User: The site on this molybdenum-binding protein from Campylobacterales mixes aromatic side chains with lysines and arginines, so a binder faces both greasy and charged surface. How does a 77-residue minibinder cope?

Target sequence: MANQAEIIKQYLNENGKINCLDGFKLARKLNIDPGEIAELTKKYGIKIDNCELGVFGDNDFGERRDDIYEKLSLKADNEKKLECSVAWEVAQEFSLKKVGSTTKKSDIEVIYCQLGCFRRRIHHGSKS

Starting binder: NMSYSEALREARRLAERFLRLLRDENSDKDEVFEAFEELERFAEENAGDSEEMDRIVDRSMYAFFFHQPGGYEFLLQ

Folding the sequences together gives this model.
Amino acid sequence: MANQAEIIKQYLNENGKINCLDGFKLARKLNIDPGEIAELTKKYGIKIDNCELGVFGDNDFGERRDDIYEKLSLKADNEKKLECSVAWEVAQEFSLKKVGSTTKKSDIEVIYCQLGCFRRRIHHGSKS
Amino acid sequence: NMSYSEALREARRLAERFLRLLRDENSDKDEVFEAFEELERFAEENAGDSEEMDRIVDRSMYAFFFHQPGGYEFLLQ
């Protein structure tokens, strides 16, 4: 019988962190809300990695798309801040990978991580 | 070697199977999880840089992560 710690360990990448998408899988496996994941993994000393929208991590991102940027900009506020969940809604019209490539290579500041990692964009040199 | 159109057809079949399992309250939870991961592996192995393949996987992923399949209906337009 697997306990919570053993389940969490199944999702560790080679750096001992949990990739963003695997955080959502972990939430499904544990039957908890995705928004609880960052707090839970922090209790075990485990950080989330490789944000799908490029806020942190080392994912390979493709080219920015101007049509996607336009859609994201319409939903961002006057300071170019855009909630992670809203970016994922836009991704339903395109793809999550293409939206992430566009946010990574734009002036849009992604806020309110759906896994609870951040409310605002992480500073250079900061660790989550 | 599977053609692009054959790969899309198979991905749609895998996604349909996953979604049927997800919607059925009597499904084995491990089987639902395995079906999603089978779709992911297939797409990773067979489609390269395909926006249509990404859309198939993303729809399944969104349904799985948020337990709300109705939120994807507008993407069918």
């Amino acid at each position: 019988m697997a306990n919570q710690a053993e389940i969490i360990k199944q999702y560790l990448n080679e750096n001992g962190k949990i990739n963003c998408l695997d955080g959502f899988k972990l939430a499904r496996k544990l039957n908890i809300d995705p928004g609880e994941i960052a707090e839970l993994t922090k209790k075990y000393g485990i950080k989330i990695d490789n944000c799908e929208l490029g806020v942190f991590g080392d994912n390979d991102f493709g080219e920015r798309r101007d049509d996607i940027y336009e859609k994201l900009s319409l939903k961002a506020d006057n300071e170019k801040k855009l909630e992670c969940s809203v970016a994922w809604e836009v991704a339903q019209e395109f793809s999550l990978k293409k939206v992430g490539s566009t946010t990574k290579k734009s002036d849009i500041e992604v806020i309110y991580c759906q896994l609870g990692c951040f409310r605002r964009r992480i500073h250079h040199g900061s660790k989550s | 070697n599977m053609s692009y159109s054959e790969a899309l057809r198979e991905a749609r079949r895998l996604a349909e199977r996953f979604l049927r399992l997800l919607r059925d309250e009597n499904s084995d939870k491990d089987e639902v999880f395995e079906a999603f991961e089978e779709l992911e592996r297939f797409a990773e192995e067979n489609a390269g840089d395909s926006e249509e393949m990404d859309r198939i996987v993303d729809r399944s992923m969104y349904a799985f992560f948020f337990h709300q399949p109705g939120g994807y209906e507008f993407l069918l337009q």

Model: It sets its second and third helices and nearby loops against a mostly helical site. All structures and binding changes here are computed, not measured. Mutations are always in the binder, and each mutant is built on and compared with the current lead, initially the starting design.

User: What do Y72F and L75R do?

Model: In helix 4, Y72 has no lasting contact and L75 only grazes target Q92. The pair is predicted to be harmless, and the lead stands. Neither new residue engages the target, which probably explains the indifference.

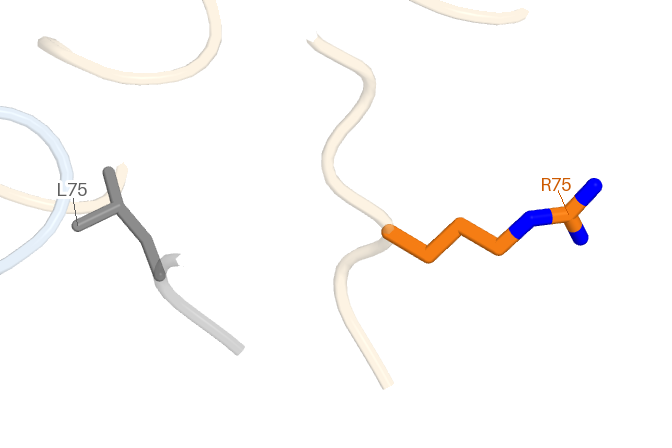
L75R, with the old binder laid onto the new pose and no target residue near enough to draw; close-ups show old side chains gray, new ones orange and target residues blue. These views use one predicted model apiece and draw its polar contacts as dashes; some don't hold up in repeat predictions, and the text doesn't count them.

User: And A47G with F66L?

Model: Both are loop positions: A47 is free of the target, while F66 rests against target F24, W88 and Q114. Computed binding goes down. G47 makes no contact, L66 merely brushes target Q92 and Q114, and the binder shifts. Lost aromatic packing is a likely cause, though glycine may also loosen its loop.

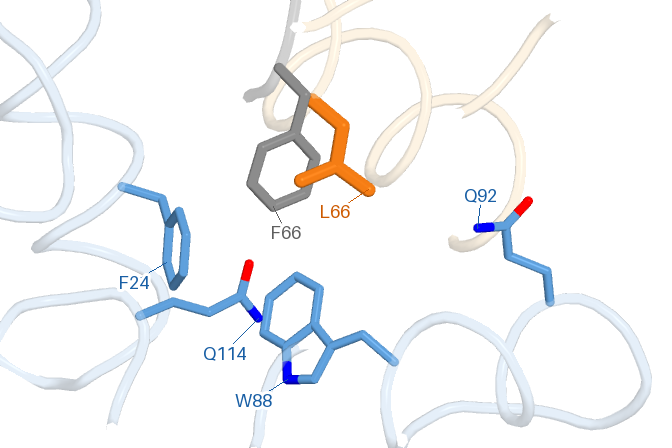
F66L beside target F24, W88, Q92 and Q114.

User: What about F66W with F74Y?

Model: F66 has those same partners, and F74 in helix 4 has none. This mutant underperforms in silico. Y74 stays unengaged and W66 only skims target Q114, although binder M61 gains target W88. The larger ring may not fit where phenylalanine does.

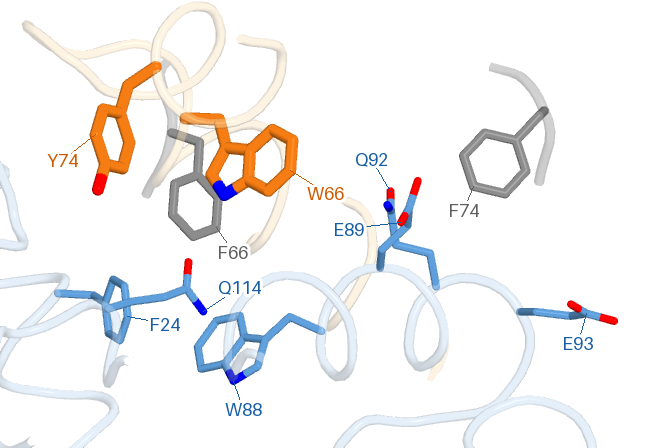
F66W and F74Y near target F24, W88, Q92 and Q114.

User: How do D54Q and H67N fare?

Model: D54 in helix 3 forms a salt bridge with target K97, and loop residue H67 leans on target R28. The mutant is predicted to bind more tightly and becomes the current lead. N67 hardly reaches R28, but Q54 hydrogen-bonds to target S95 and K98 and lies against S95 and K97. Binder D49, E51 and R55 also gain contacts nearby. Glutamine's longer reach may knit this region together, though neither mutation is tested alone.

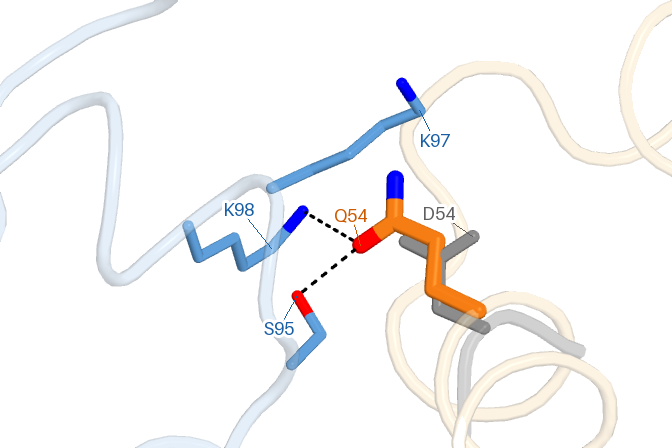
D54Q with target S95, K97 and K98.

User: What happens with R55N and F65L?

Model: In helix 3, R55 hydrogen-bonds to the target backbone at Q92, E93 and F94, while F65 nestles among target F24, K25 and W88. Computed binding goes down sharply. No reliable bound arrangement emerges, so new contacts cannot be read. Shortening either side chain could remove an anchor.

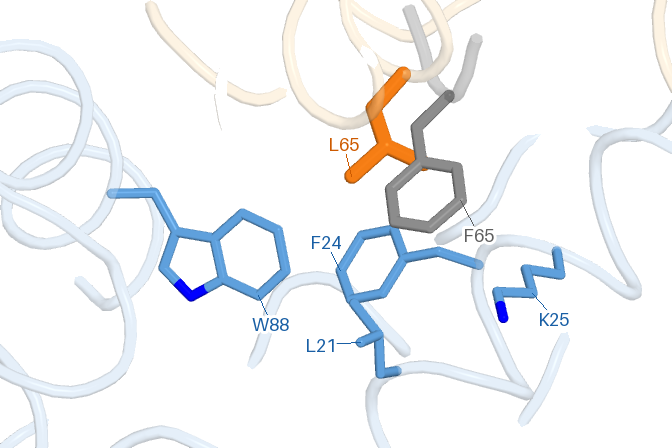
F65L with target L21, F24, K25 and W88.

User: And L22A with F33M?

Model: L22 in helix 1 grazes target R28, and F33 in helix 2 covers target K25, R28 and K29. The pair is expected to hurt badly. The binder's placement becomes uncertain, so contacts offer no explanation. Alanine might weaken the binder's own core, but that is a guess.

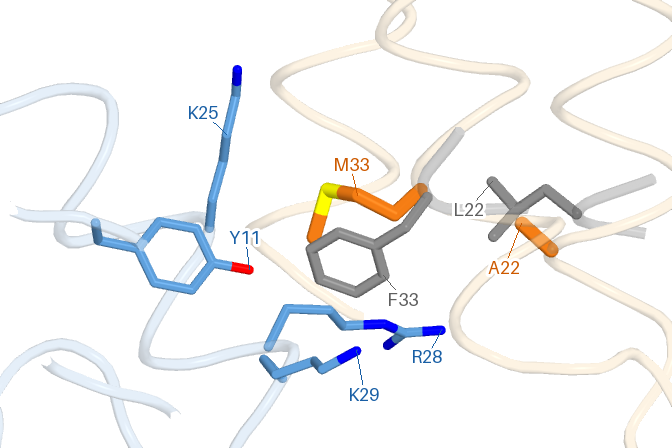
F33M and L22A near target Y11, K25, R28 and K29.

User: What of E51V with F66I?

Model: E51 in helix 3 pairs with target R65 and touches target F94 and K98; F66 meets target F24 and W88. The mutant is predicted to bind far more weakly, with no trustworthy docking. Losing the charge pair, the ring or both could be responsible.

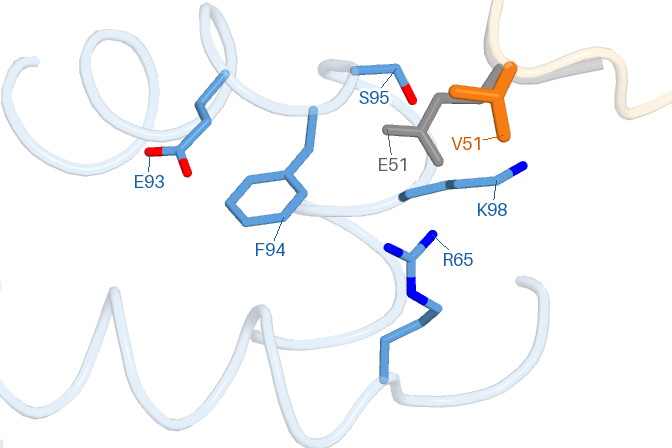
E51V laid onto the earlier design's pose, near target R65, F94 and K98.

User: How about R55H with Y62R?

Model: R55 holds the target backbone from Q92 to F94. Y62, also in helix 3, lies against target W88 and Q92 and hydrogen-bonds to the W88 backbone. The combination is predicted to be very harmful. Both new residues retain only Q92, and binder D49, E51 and Q54 lose contacts with target lysines. Histidine probably lacks arginine's reach, and arginine seems a poor substitute for a ring against tryptophan.

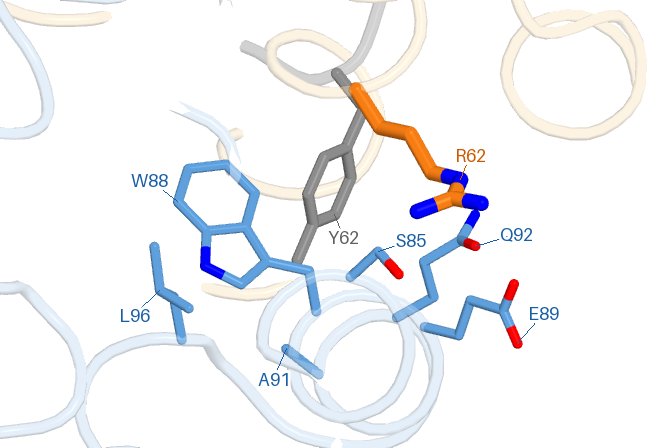
Y62R near target W88, Q92 and L96.

User: And E51N with M61R?

Model: E51 bridges to target R65, and M61 in helix 3 touches target L21. Computed binding goes down. N51 hydrogen-bonds to target K98 but loses R65, while R61 still meets L21. Binder D49 loses K98, and Q54 its bond to target S95. Trading an acid and a nonpolar residue for an amide and a base may suit this positive site poorly.

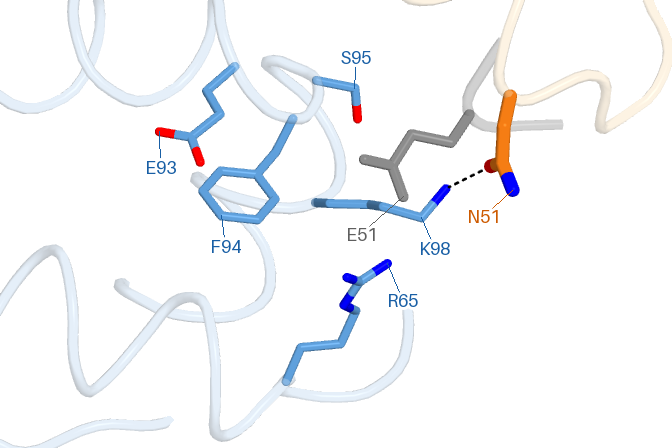
E51N near target R65, F94 and K98.

User: What about K29I with F33M?

Model: In helix 2, binder K29 has no lasting contact, while F33 spans target K25, R28 and K29. This mutant outperforms in silico and becomes the current lead. Binder I29 now rests on target K29, M33 keeps target K25, and binder M61 moves from target L21 to W88 and L96. Isoleucine plausibly removes repulsion and covers the target lysine's hydrocarbon stem. F33M appears here and in the L22A mutant, so its partner mutation seems to matter.

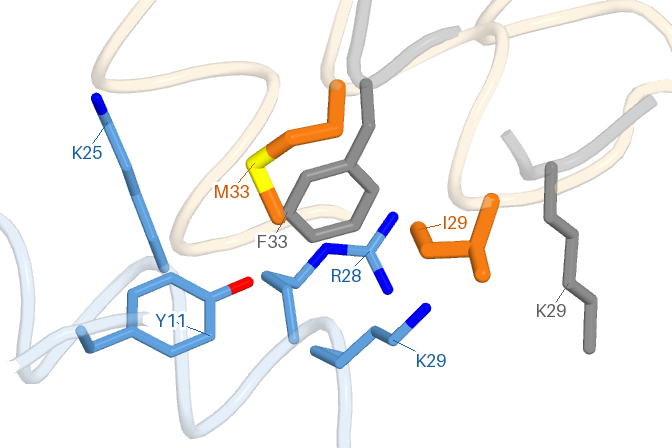
F33M and K29I with target Y11, K25, R28 and K29.

User: What do M61R and F74Y do together?

Model: In the current lead, M61 sits against target W88 and L96, and F74 touches target Q92. The pair is expected to hurt. R61 turns to target L21, Y74 disengages, and binder I29, D49 and E51 lose contacts. A charge may be unwelcome in methionine's greasy niche.

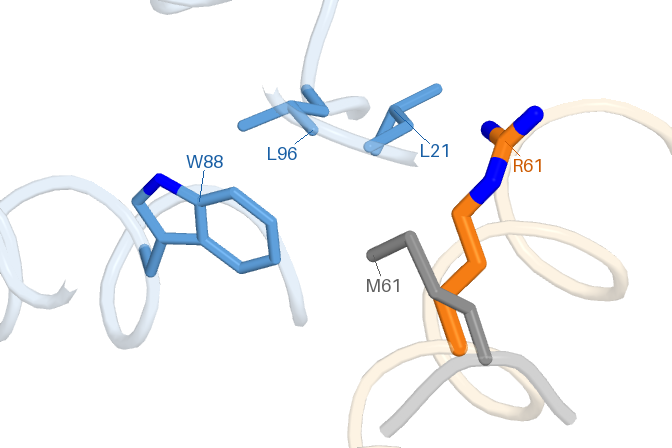
M61R with target L21, W88 and L96.

User: And M61R with R23K?

Model: M61 has the same partners, and R23 in helix 1 has none on the target. The mutant is predicted to bind more weakly. K23 remains unengaged, while R61 again leaves W88 and L96 for L21. With a decline in every mutant carrying it, M61R is the likely culprit.

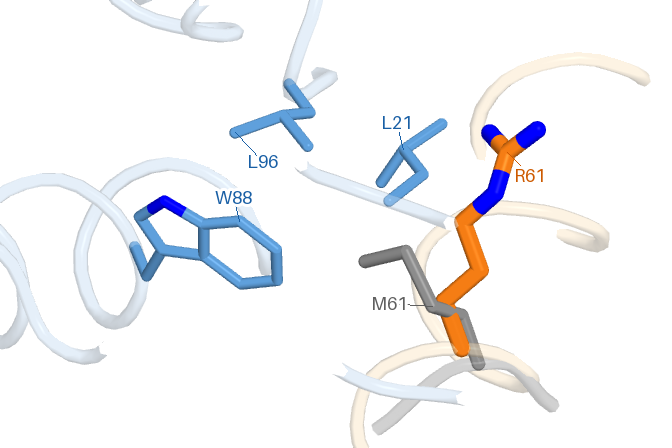
M61R, from the mutant with R23K, near target L21, W88 and L96.

User: How do F36V and E37Q fare?

Model: Both helix 2 residues meet target K25, F36 by packing and E37 through a salt bridge. Computed binding is essentially unchanged, and the lead stays. V36 loses contact, but Q37 hydrogen-bonds to K25. Binder M61 leaves target W88 and L96 for K25, and M33 gains target Y11, which may compensate.

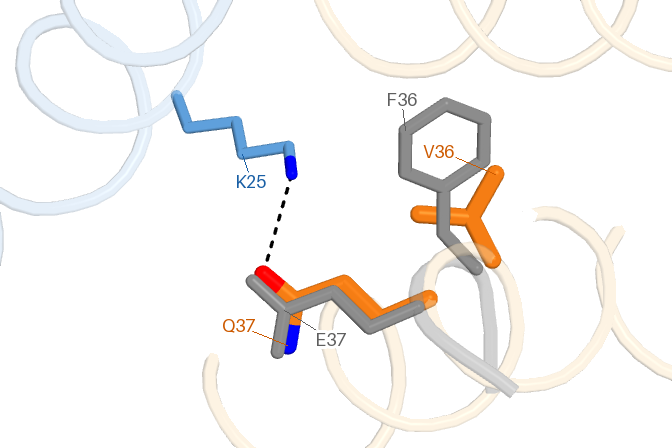
E37Q and F36V around target K25.

User: What about D30E with Q54L?

Model: D30 in helix 2 pairs with target K29, and Q54 hydrogen-bonds to target S95 and K98. The mutant underperforms badly in silico. E30 keeps its salt bridge, whereas L54 only rests on S95, and binder E51 and R55 lose target F94. Leucine's inability to form side-chain hydrogen bonds is the likelier cause.

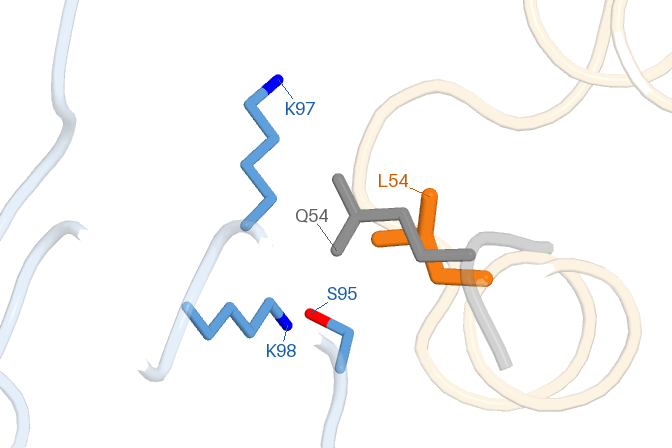
Q54L with target S95, K97 and K98.

User: And F36D with R55F?

Model: F36 lies along target K25, and R55 touches target F94 and bonds to its backbone. Computed binding goes down steeply, and no dependable complex is predicted. Phenylalanine cannot donate arginine's hydrogen bond, though the new aspartate could also contribute.

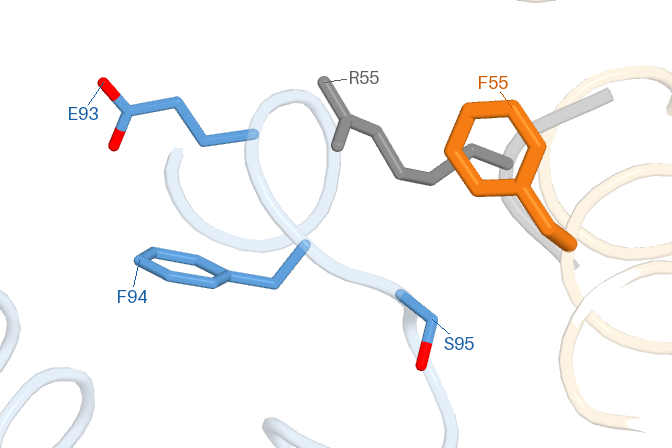
R55F near target E93, F94 and S95.

User: What happens with E37D and F66K?

Model: E37 pairs with target K25, and F66 meets target F24 and W88. These mutations are predicted to be very harmful. D37 preserves the salt bridge, but K66 finds no partner, and binder M61 and Y62 lose interactions with W88. Replacing the ring with a charge probably unsettles this aromatic patch.

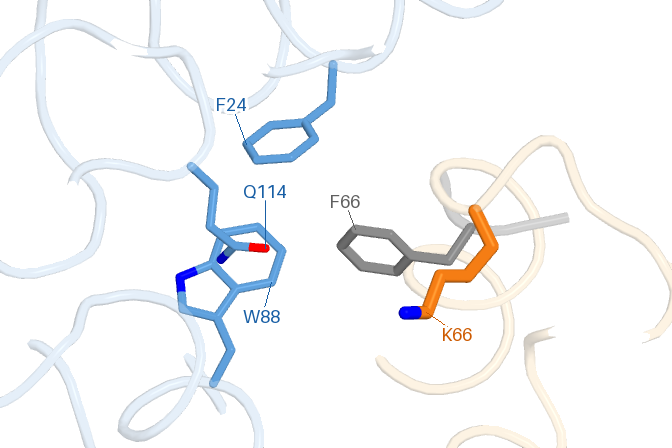
F66K near target F24, W88 and Q114.

User: Which design is best overall, and what does this target want?

Model: The best carries K29I, F33M, D54Q and H67N. It is predicted to bind far more tightly than the start, with a confidently modelled interface.

Final binder: NMSYSEALREARRLAERFLRLLRDENSDIDEVMEAFEELERFAEENAGDSEEMQRIVDRSMYAFFFNQPGGYEFLLQ

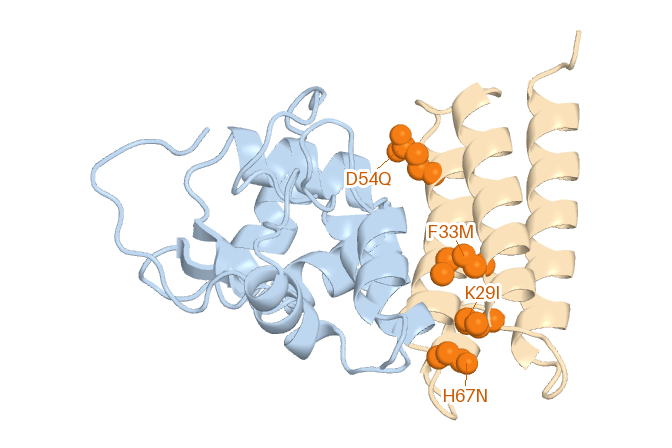
The final complex, with the target pale blue, the binder pale orange and side chains that differ from the start as orange spheres.

The predictions favor a nonpolar center against target F24, W88 and L96, supplied by binder M61, Y62, F65 and F66. Every mutant replacing F66 loses predicted binding, even with tryptophan. Beside that center, they favor long polar side chains: Q54 for target S95 and K98, R55 for the target F94 backbone, and acidic E51 for target R65.

Binder helix 2 appears to suit nonpolar residues at 29 and 33, with nearby acids facing target K25 and K29, while positions 36, 37, 72 and 75 tolerate some change. Since mutations come in pairs, individual roles remain inferences, but the predictions argue against positive charge at binder 61, 62 or 66, leucine at 54, and giving up arginine at 55.